Varying an antibody Fv against the transcriptional activator MalT

The target, from the ATP-dependent transcriptional activator MalT of Pseudomonadota: MPELIRTSPLTQREWQVLGLIYSGYSNDQIAGELAVAATTIKTHIRNLYQKLGVAHRQEAVQQAQRLLQMMGYGA

The starting antibody Fv: VH: QVQLVQSGAEVKKPGASVKVSCKAFGYTFTLLALHWVRQAPGQGLEWVGWIIPMIGMTRYAQKFQGRVTMTRDTSISTAYMELSRLRSDDTAVYYCARQDGEIQVPNMAYWGQGTMVTVSS VL: DIQMTQSPSSVSASVGDRVTIACQASQSISDYLNWYQQRPGKAPQLLIYKASSLYSGVPSRFSGSGSGTDFTLTINSLQPEDFATYYCQQYNSTPFTFGGGTKLEIK

Co-folded model of the target and the binder:
């Protein structure tokens, strides 16, 4: 597995949520995609943003881009 | 330049399995989904599913659930779609396609050349 | 699953004409709709995303409109290279279903 996934502080669910955010899914689409309540997604997003050191969706996308670039992955 | 190159045409008998590969060039795998779409001869496009290669997350159309498996090998930037228990109506061109990450909504901007899979007795 | 219905299934038009292709969703998909062009023997190409946004490199004679359930692709001043089949696709929810296609023939 890529070293990022094995050593990341993000949980597997948080990685799934970040991937969907990065791909442009709305919060409601993410909830539907993962078959969970909207409040559950809200909690995952809050925890994800805290771990990324960001407050907003666009910042999370930018931080994901920076992390991928540091690790040699493309856009 | 993003480029997706797929494995060559396959001829299979009913009941067999096929595994199609899709090698990515010009980028490494990311958090963006890679989709598989098929097209039977003379017919329209049909979405099969997607994989997010970096994390291995998959989603399949219900009609393929239980028969399709999407995987990847990140060390060679290659994704795979395996379809089992083939039948004649699985005869189609199978495409892989990836999102353009500059577009902040799901899309299929980059397509492989397609792989013809023929299932005949 | 969300069903996508395209009309007409085929259309013939002359170079310079304006052509309109319709796509209807079985339920509201907001503006979560892409349009693709597929030339014979080639993979599809993205034309329009988010119902009305023109993808980079696509000629400005292509435009998209609509939201909810009713969507339109318009080609102004039809060119010979526009001979192709056009597909809409919803991305509101998986499976990301396509319309049945509209074959555009140029005379």
């Amino acid at each position: 597995m890529p070293e990022l996934i094995r050593t990341s502080p993000l949980t597997q669910r948080e990685w799934q949520v970040l991937g969907l955010i990065y791909s442009g899914y709305s919060n409601d689409q993410i909830a539907g995609e993962l078959a969970v309540a909207a409040t559950t997604i809200k909690t995952h997003i809050r925890n994800l943003y805290q771990k990324l050191g960001v407050a907003h969706r666009q910042e999370a996308v930018q931080q994901a881009q920076r992390l991928l670039q540091m690790m040699g992955y493309g856009a | 330049q993003v480029q997706l190159v797929q494995s060559g045409a396959e001829v299979k008998k009913p009941g067999a399995s096929v595994k199609v590969s899709c090698k990515a060039f010009g980028y490494t795998f990311t958090l963006l989904a890679l989709h598989w779409v098929r097209q039977a001869p003379g017919q329209g496009l049909e979405w099969v599913g997607w994989i997010i290669p970096m994390i291995g997350m998959t989603r399949y159309a219900q009609k393929f659930q239980g028969r399709v498996t999407m995987t990847r090998d990140t060390s060679i930037s290659t994704a795979y779609m395996e379809l089992s228990r083939l039948r004649s109506d699985d005869t189609a061109v199978y495409y892989c396609a990836r999102q353009d990450g500059e577009i902040q909504v799901p899309n299929m901007a980059y397509w492989g050349q397609g792989t013809m899979v023929t299932v005949s007795s | 699953d969300i069903q996508m219905t395209q009309s007409p299934s085929s259309v013939s038009a002359s170079v310079g004409d304006r052509v309109t292709i319709a796509c209807q969703a079985s339920q509201s998909i907001s503006d979560y709709l892409n349009w693709y062009q597929q030339r014979p023997g080639k993979a599809p190409q993205l034309l329009i995303y988010k119902a009305s946004s023109l993808y980079s490199g696509v000629p400005s004679r292509f435009s998209g409109s609509g939201s909810g359930t009713d969507f339109t692709l318009t080609i102004n001043s039809l060119q010979p290279e526009d001979f192709a089949t056009y597909y809409c696709q919803q991305y509101n929810s998986t499976p990301f279903t396509f319309g049945g296609g509209t074959k555009l023939e140029i005379k």

The site combined a largely nonpolar helical surface, including Trp15, Leu18, Gly19, Tyr22 and Leu68, with a more polar stretch bearing Ser23, Tyr25, Gln29 and Glu33. The heavy chain (HC) covered the former and shared the latter with the light chain (LC). Antibody residues are marked HC or LC, and unmarked residues belong to MalT. Numbering runs sequentially along each chain.

All structures and binding outcomes were computed by a predictive model, and none was measured. Each design was compared with the parent sequence, the best variant up to that point.

The first change was HC p.Phe29Leu, and the predicted hold on the target was looser. HC Phe29, in CDR-H1, had only grazed Tyr73, and the leucine variant could not be placed reliably on MalT. So marginal a contact did not explain the loss, and phenylalanine was retained.

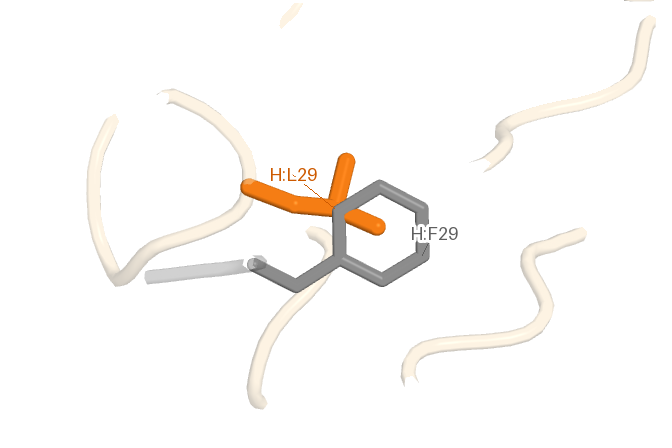
HC p.Phe29Leu is shown with the old side chain gray and the new one orange; target residues, blue in other close-ups, are too distant to appear. In every panel, a dashed line is a polar contact in that particular model; the description keeps to bonds found in a majority of the models.

For LC p.Asn92Tyr, predicted binding was essentially flat. Both residues hydrogen-bonded to Gln29 through the CDR-L3 backbone, which probably explained why a much larger side chain was tolerated. The change was not kept.

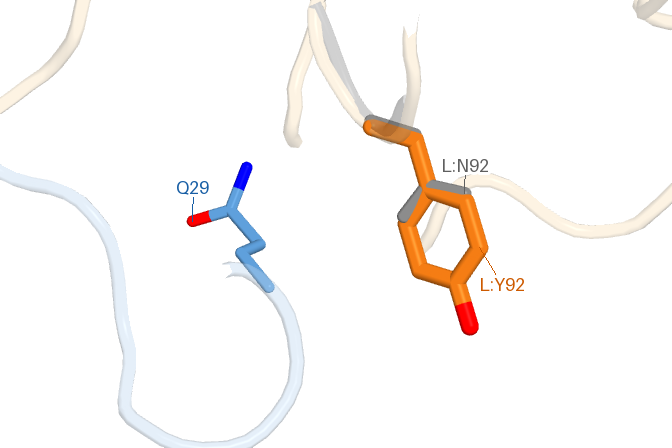
LC p.Asn92Tyr is shown beside target Gln29.

Variant HC p.Pro106Ile was modelled as a greatly improved binder. Proline at this CDR-H3 position had rested against Tyr25, whereas isoleucine reached both Tyr25 and Ser23. Elsewhere, the HC Ala33 backbone gained a hydrogen bond to Ser23, HC Trp50 packed against Tyr25 and HC Ile52 met Gly19, although some other packing was lost. A branched nonpolar side chain on a less constrained backbone may have seated the loops better. This design became the parent sequence.

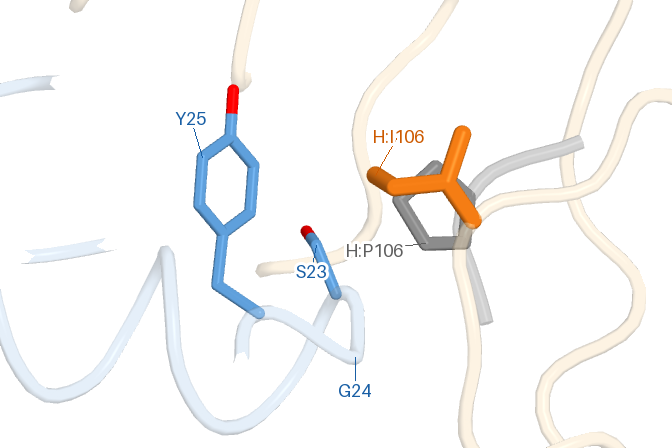
HC p.Pro106Ile is shown with target Ser23, Gly24 and Tyr25.

With HC p.Gln104His + HC p.Ile106Asn, the predicted hold was far looser. Glutamine and histidine at HC position 104 both merely skimmed Gly24 and Val61. HC Asn106 formed a backbone-to-backbone hydrogen bond with Ser23 but gave up isoleucine's packing, and HC Trp50 also stopped packing against Tyr25. Uncovering that ring was a plausible cause, though this design did not separate the changes. Neither was kept.

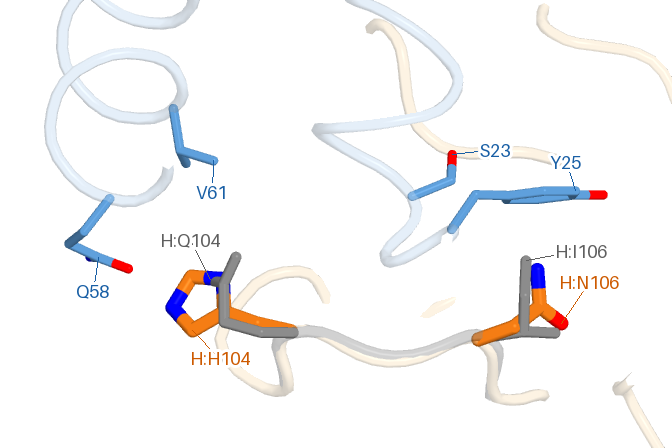
HC p.Gln104His + HC p.Ile106Asn is shown with target Ser23, Tyr25, Gln58 and Val61.

For HC p.Leu31Ile + HC p.Met57Val, computed binding was sharply down. HC Leu31 had nestled among Trp15, Leu18, Gly19 and Tyr22, while HC Met57 lay against Gln16 and Leu20. Both replacements branch close to the backbone and may have fitted this helix poorly. No dependable complex emerged to test that idea, and the pair was discarded.

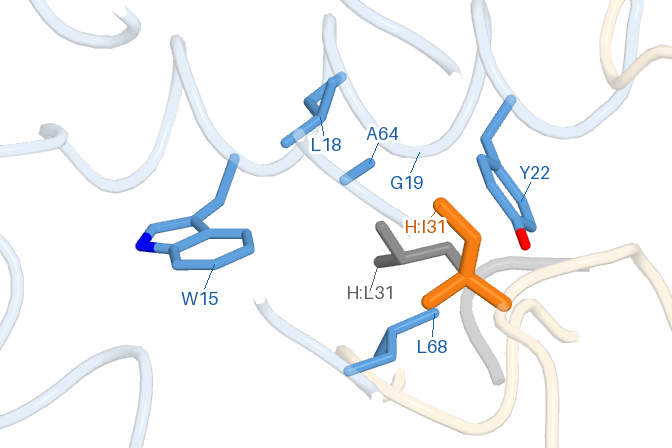
HC p.Leu31Ile is overlaid on the parent's pose, among target Trp15, Leu18, Gly19, Tyr22 and Leu68.

Variant LC p.Asn92Ile + LC p.Thr94Phe was predicted to be a severely compromised binder. In the parent sequence, the LC Asn92 backbone bonded to Gln29 and LC Thr94 hydrogen-bonded to Glu33. A phenylalanine side chain cannot offer a carboxylate such a bond, making it the likelier liability. However, the variant's placement was uncertain and neither change was tested alone. Both were dropped.

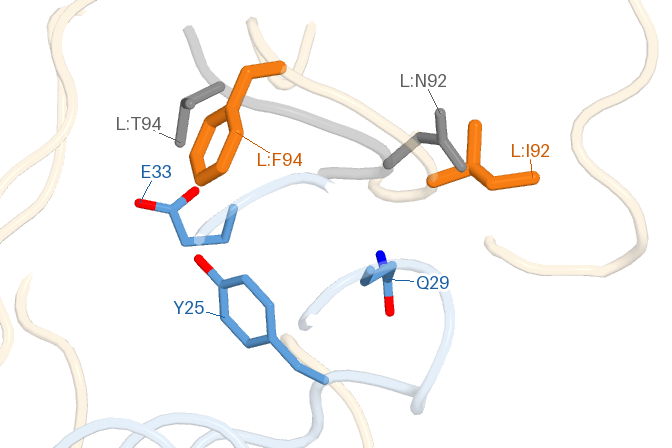
LC p.Asn92Ile + LC p.Thr94Phe is shown with target Tyr25, Gln29 and Glu33.

The changes HC p.Ile55Val + LC p.Tyr32Ile left the modelled hold much looser. HC Ile55 had contacted Ile5, Trp15 and Gln16, while LC Tyr32 hydrogen-bonded to Ser26 and leaned on Gln29. Valine has less reach, and isoleucine lacks tyrosine's ring and hydroxyl, so either could have been responsible. The new contacts could not be assigned with confidence, and the parent sequence stood.

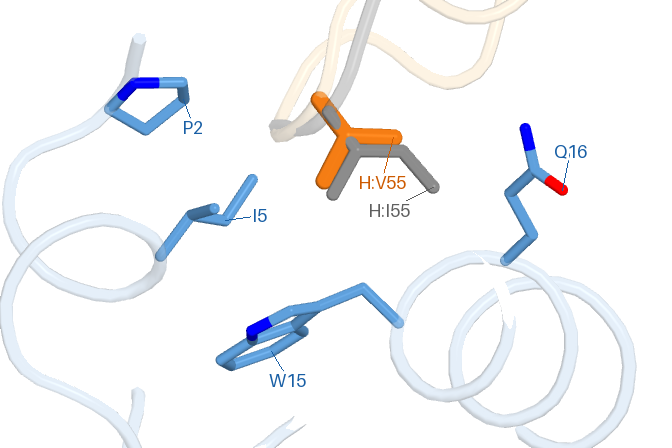
HC p.Ile55Val is overlaid on the parent's pose, near target Pro2, Ile5, Trp15 and Gln16.

For HC p.Thr28Pro + HC p.Phe29Leu, predicted binding fell steeply. HC Thr28 had hydrogen-bonded to the Gly74 backbone, beside the faint contact of HC Phe29 with Tyr73. The variant gave no trustworthy arrangement. Proline may have removed that bond or distorted CDR-H1, but the leucine had already been unfavorable alone, so proline's share was unclear. The pair was rejected.

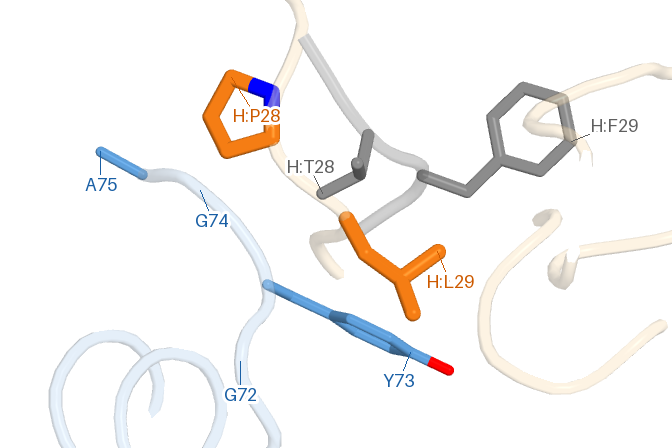
HC p.Thr28Pro + HC p.Phe29Leu is overlaid on the parent's pose, beside target Gly72 through Ala75.

Variant HC p.Gly101Leu behaved in the model as an improved binder. Glycine had made no consistent contact, whereas leucine extended from CDR-H3 to Tyr22 and Gln65. Packing elsewhere shifted, with both gains and losses. The benefit probably came from covering an aromatic ring and neighboring surface that glycine could not reach. The change was carried forward.

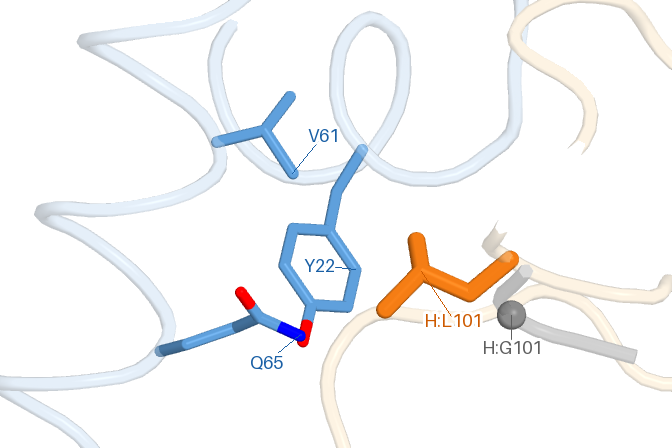
HC p.Gly101Leu is shown with target Tyr22, Val61 and Gln65.

The next change was HC p.Ile106Asn alone, and the predicted hold was far looser. Isoleucine's packing against Gly24 and Tyr25 gave way to a hydrogen bond with the Ser23 backbone. This isolated the cost of asparagine and suggested that a polar bond could not replace nonpolar contact here. Isoleucine stayed.

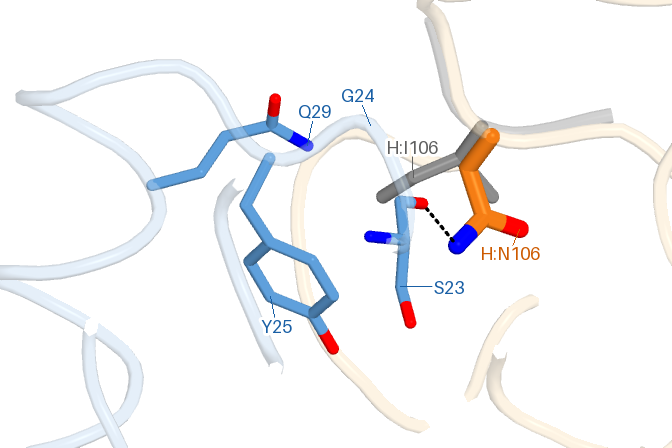
HC p.Ile106Asn is shown with target Ser23, Gly24, Tyr25 and Gln29.

For HC p.Phe29Asn + LC p.Thr94Arg, predicted binding was up. Where phenylalanine had brushed Tyr73, HC Asn29 hydrogen-bonded to Tyr22 and packed against it. LC Arg94 replaced threonine's hydrogen bond to Glu33 with packing and a salt bridge, joining HC Arg59 at that carboxylate. Both changes made chemical sense, and neither could be credited separately. Together they entered the parent sequence.

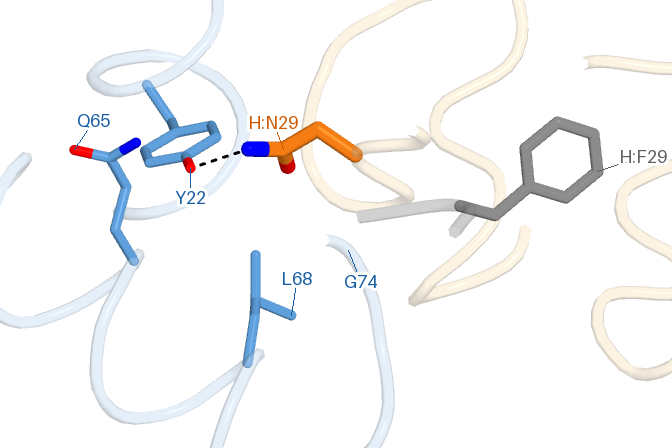
HC p.Phe29Asn is shown with the old binder overlaid on the new pose, near target Tyr22, Gln65, Leu68 and Gly74.

Variant HC p.Ala33Pro was modelled as a badly compromised binder. The alanine backbone had hydrogen-bonded to Ser23, whereas proline, which has no amide hydrogen, only pressed against it. The HC Leu31 backbone also lost its bond to Ser23, and HC Ile52 and HC Leu101 lost packing with Gly19 and Val61, respectively. Disruption around Ser23 seemed to spread to neighboring loops, and alanine was retained.

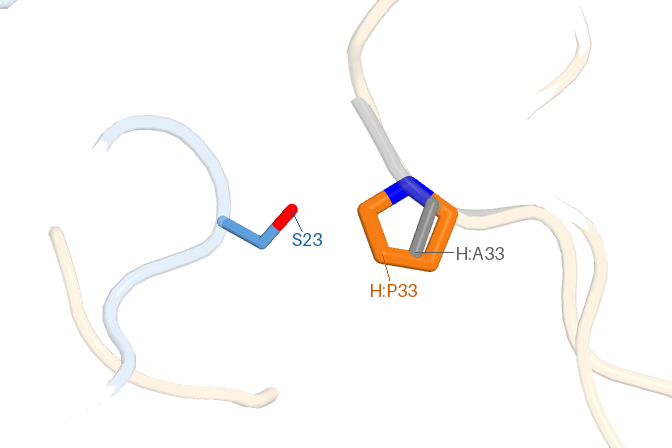
HC p.Ala33Pro is shown beside target Ser23.

With HC p.Ile55Thr + HC p.Met57Trp, both in CDR-H2, the computed hold was much looser. The smaller, polar threonine did not maintain isoleucine's contacts with Trp15 and Gln16. Tryptophan kept methionine's contacts with Gln16 and Leu20 and added Leu34. The contacts pointed to threonine as the likelier cause, although a penalty from tryptophan's bulk remained possible. Neither was adopted.

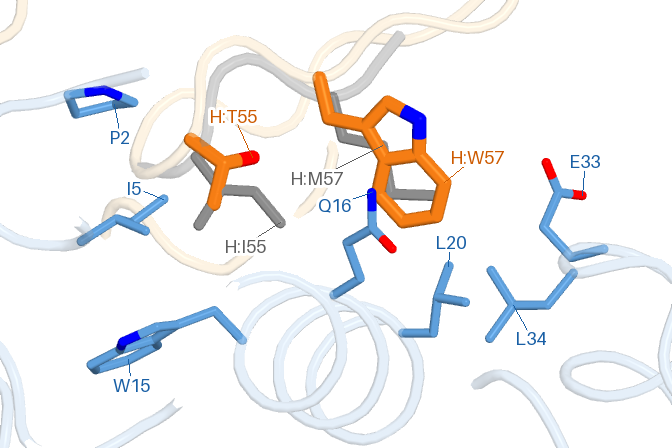
HC p.Ile55Thr + HC p.Met57Trp is shown with target residues including Trp15, Gln16, Leu20 and Leu34.

For HC p.Thr28Ser, predicted binding was about level. In this parent sequence, threonine only skirted Tyr73, Gly74 and Ala75. Serine formed a backbone-to-backbone hydrogen bond with Gly74, which perhaps counted for little so near the end of the target chain. The change was not carried forward.

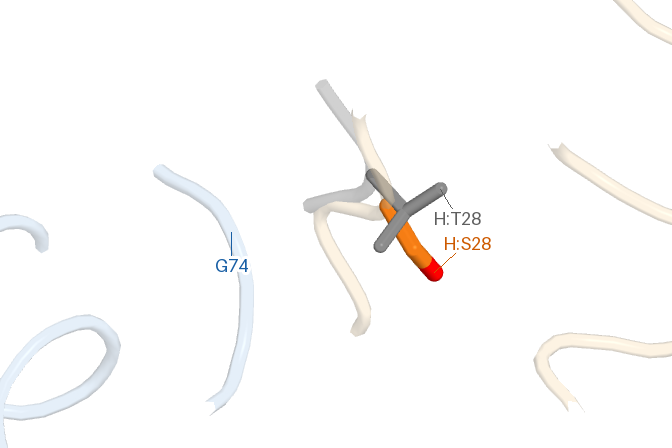
HC p.Thr28Ser is shown beside target Gly74.

Variant HC p.Met54Ala was predicted to be a compromised binder. Methionine had stretched from CDR-H2 into a cluster of Trp15, Leu68, Met71 and Tyr73. Alanine scarcely reached Leu68 and Tyr73, and HC Leu101 also lost its packing against Gln65. The short side chain probably left this hydrophobic patch underfilled, and methionine was kept.

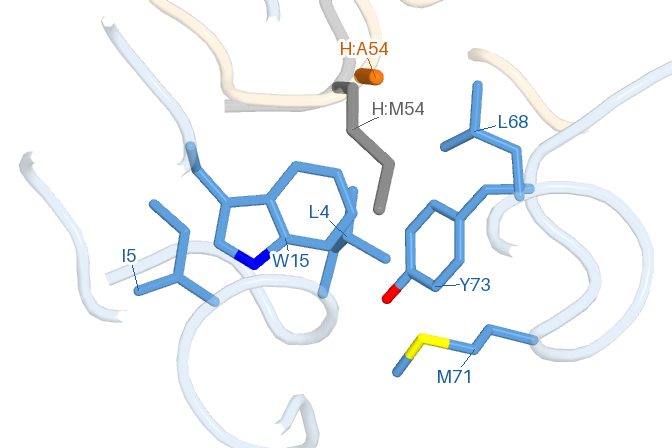
HC p.Met54Ala is shown with target residues including Trp15, Leu68, Met71 and Tyr73.

The best design overall carried HC p.Phe29Asn + HC p.Gly101Leu + HC p.Pro106Ile + LC p.Thr94Arg. It was predicted to bind far better than the starting Fv, with a confidently modelled interface.

Its sequence: VH: QVQLVQSGAEVKKPGASVKVSCKAFGYTNTLLALHWVRQAPGQGLEWVGWIIPMIGMTRYAQKFQGRVTMTRDTSISTAYMELSRLRSDDTAVYYCARQDLEIQVINMAYWGQGTMVTVSS VL: DIQMTQSPSSVSASVGDRVTIACQASQSISDYLNWYQQRPGKAPQLLIYKASSLYSGVPSRFSGSGSGTDFTLTINSLQPEDFATYYCQQYNSRPFTFGGGTKLEIK

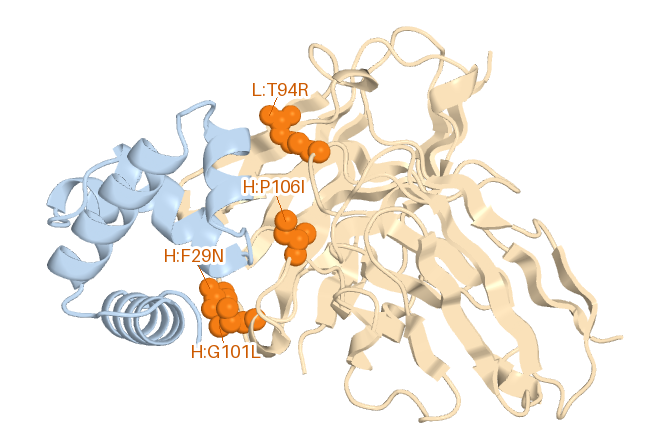
The whole final complex is shown with MalT pale blue, the Fv pale orange and the side chains that differ from the start as orange spheres.

The predictions favored substantial nonpolar side chains against MalT's aromatic residues. Single changes supported HC Ile106 on Tyr25 most strongly, along with HC Leu101 on Tyr22 and HC Met54 in the Trp15 cluster. Paired changes suggested, less directly, keeping HC Leu31, HC Ile55 and HC Met57 along the Trp15 helix. At the polar positions, the favored arrangement had the HC Leu31 and HC Ala33 backbones bonding to Ser23, LC Tyr32 to Ser26 and HC Asn29 to Tyr22, with positive charges from HC Arg59 and LC Arg94 beside Glu33. HC Asn29 and LC Arg94 were supported only as a pair.

Serine at HC position 28 and tyrosine at LC position 92 were tolerated without predicted gain. The predictions argued against proline at HC positions 33 and 106, asparagine at HC position 106, leucine at HC position 29 and very small residues at HC positions 54 and 101. They favored hydrogen bonds that accompanied close nonpolar packing over those that replaced it.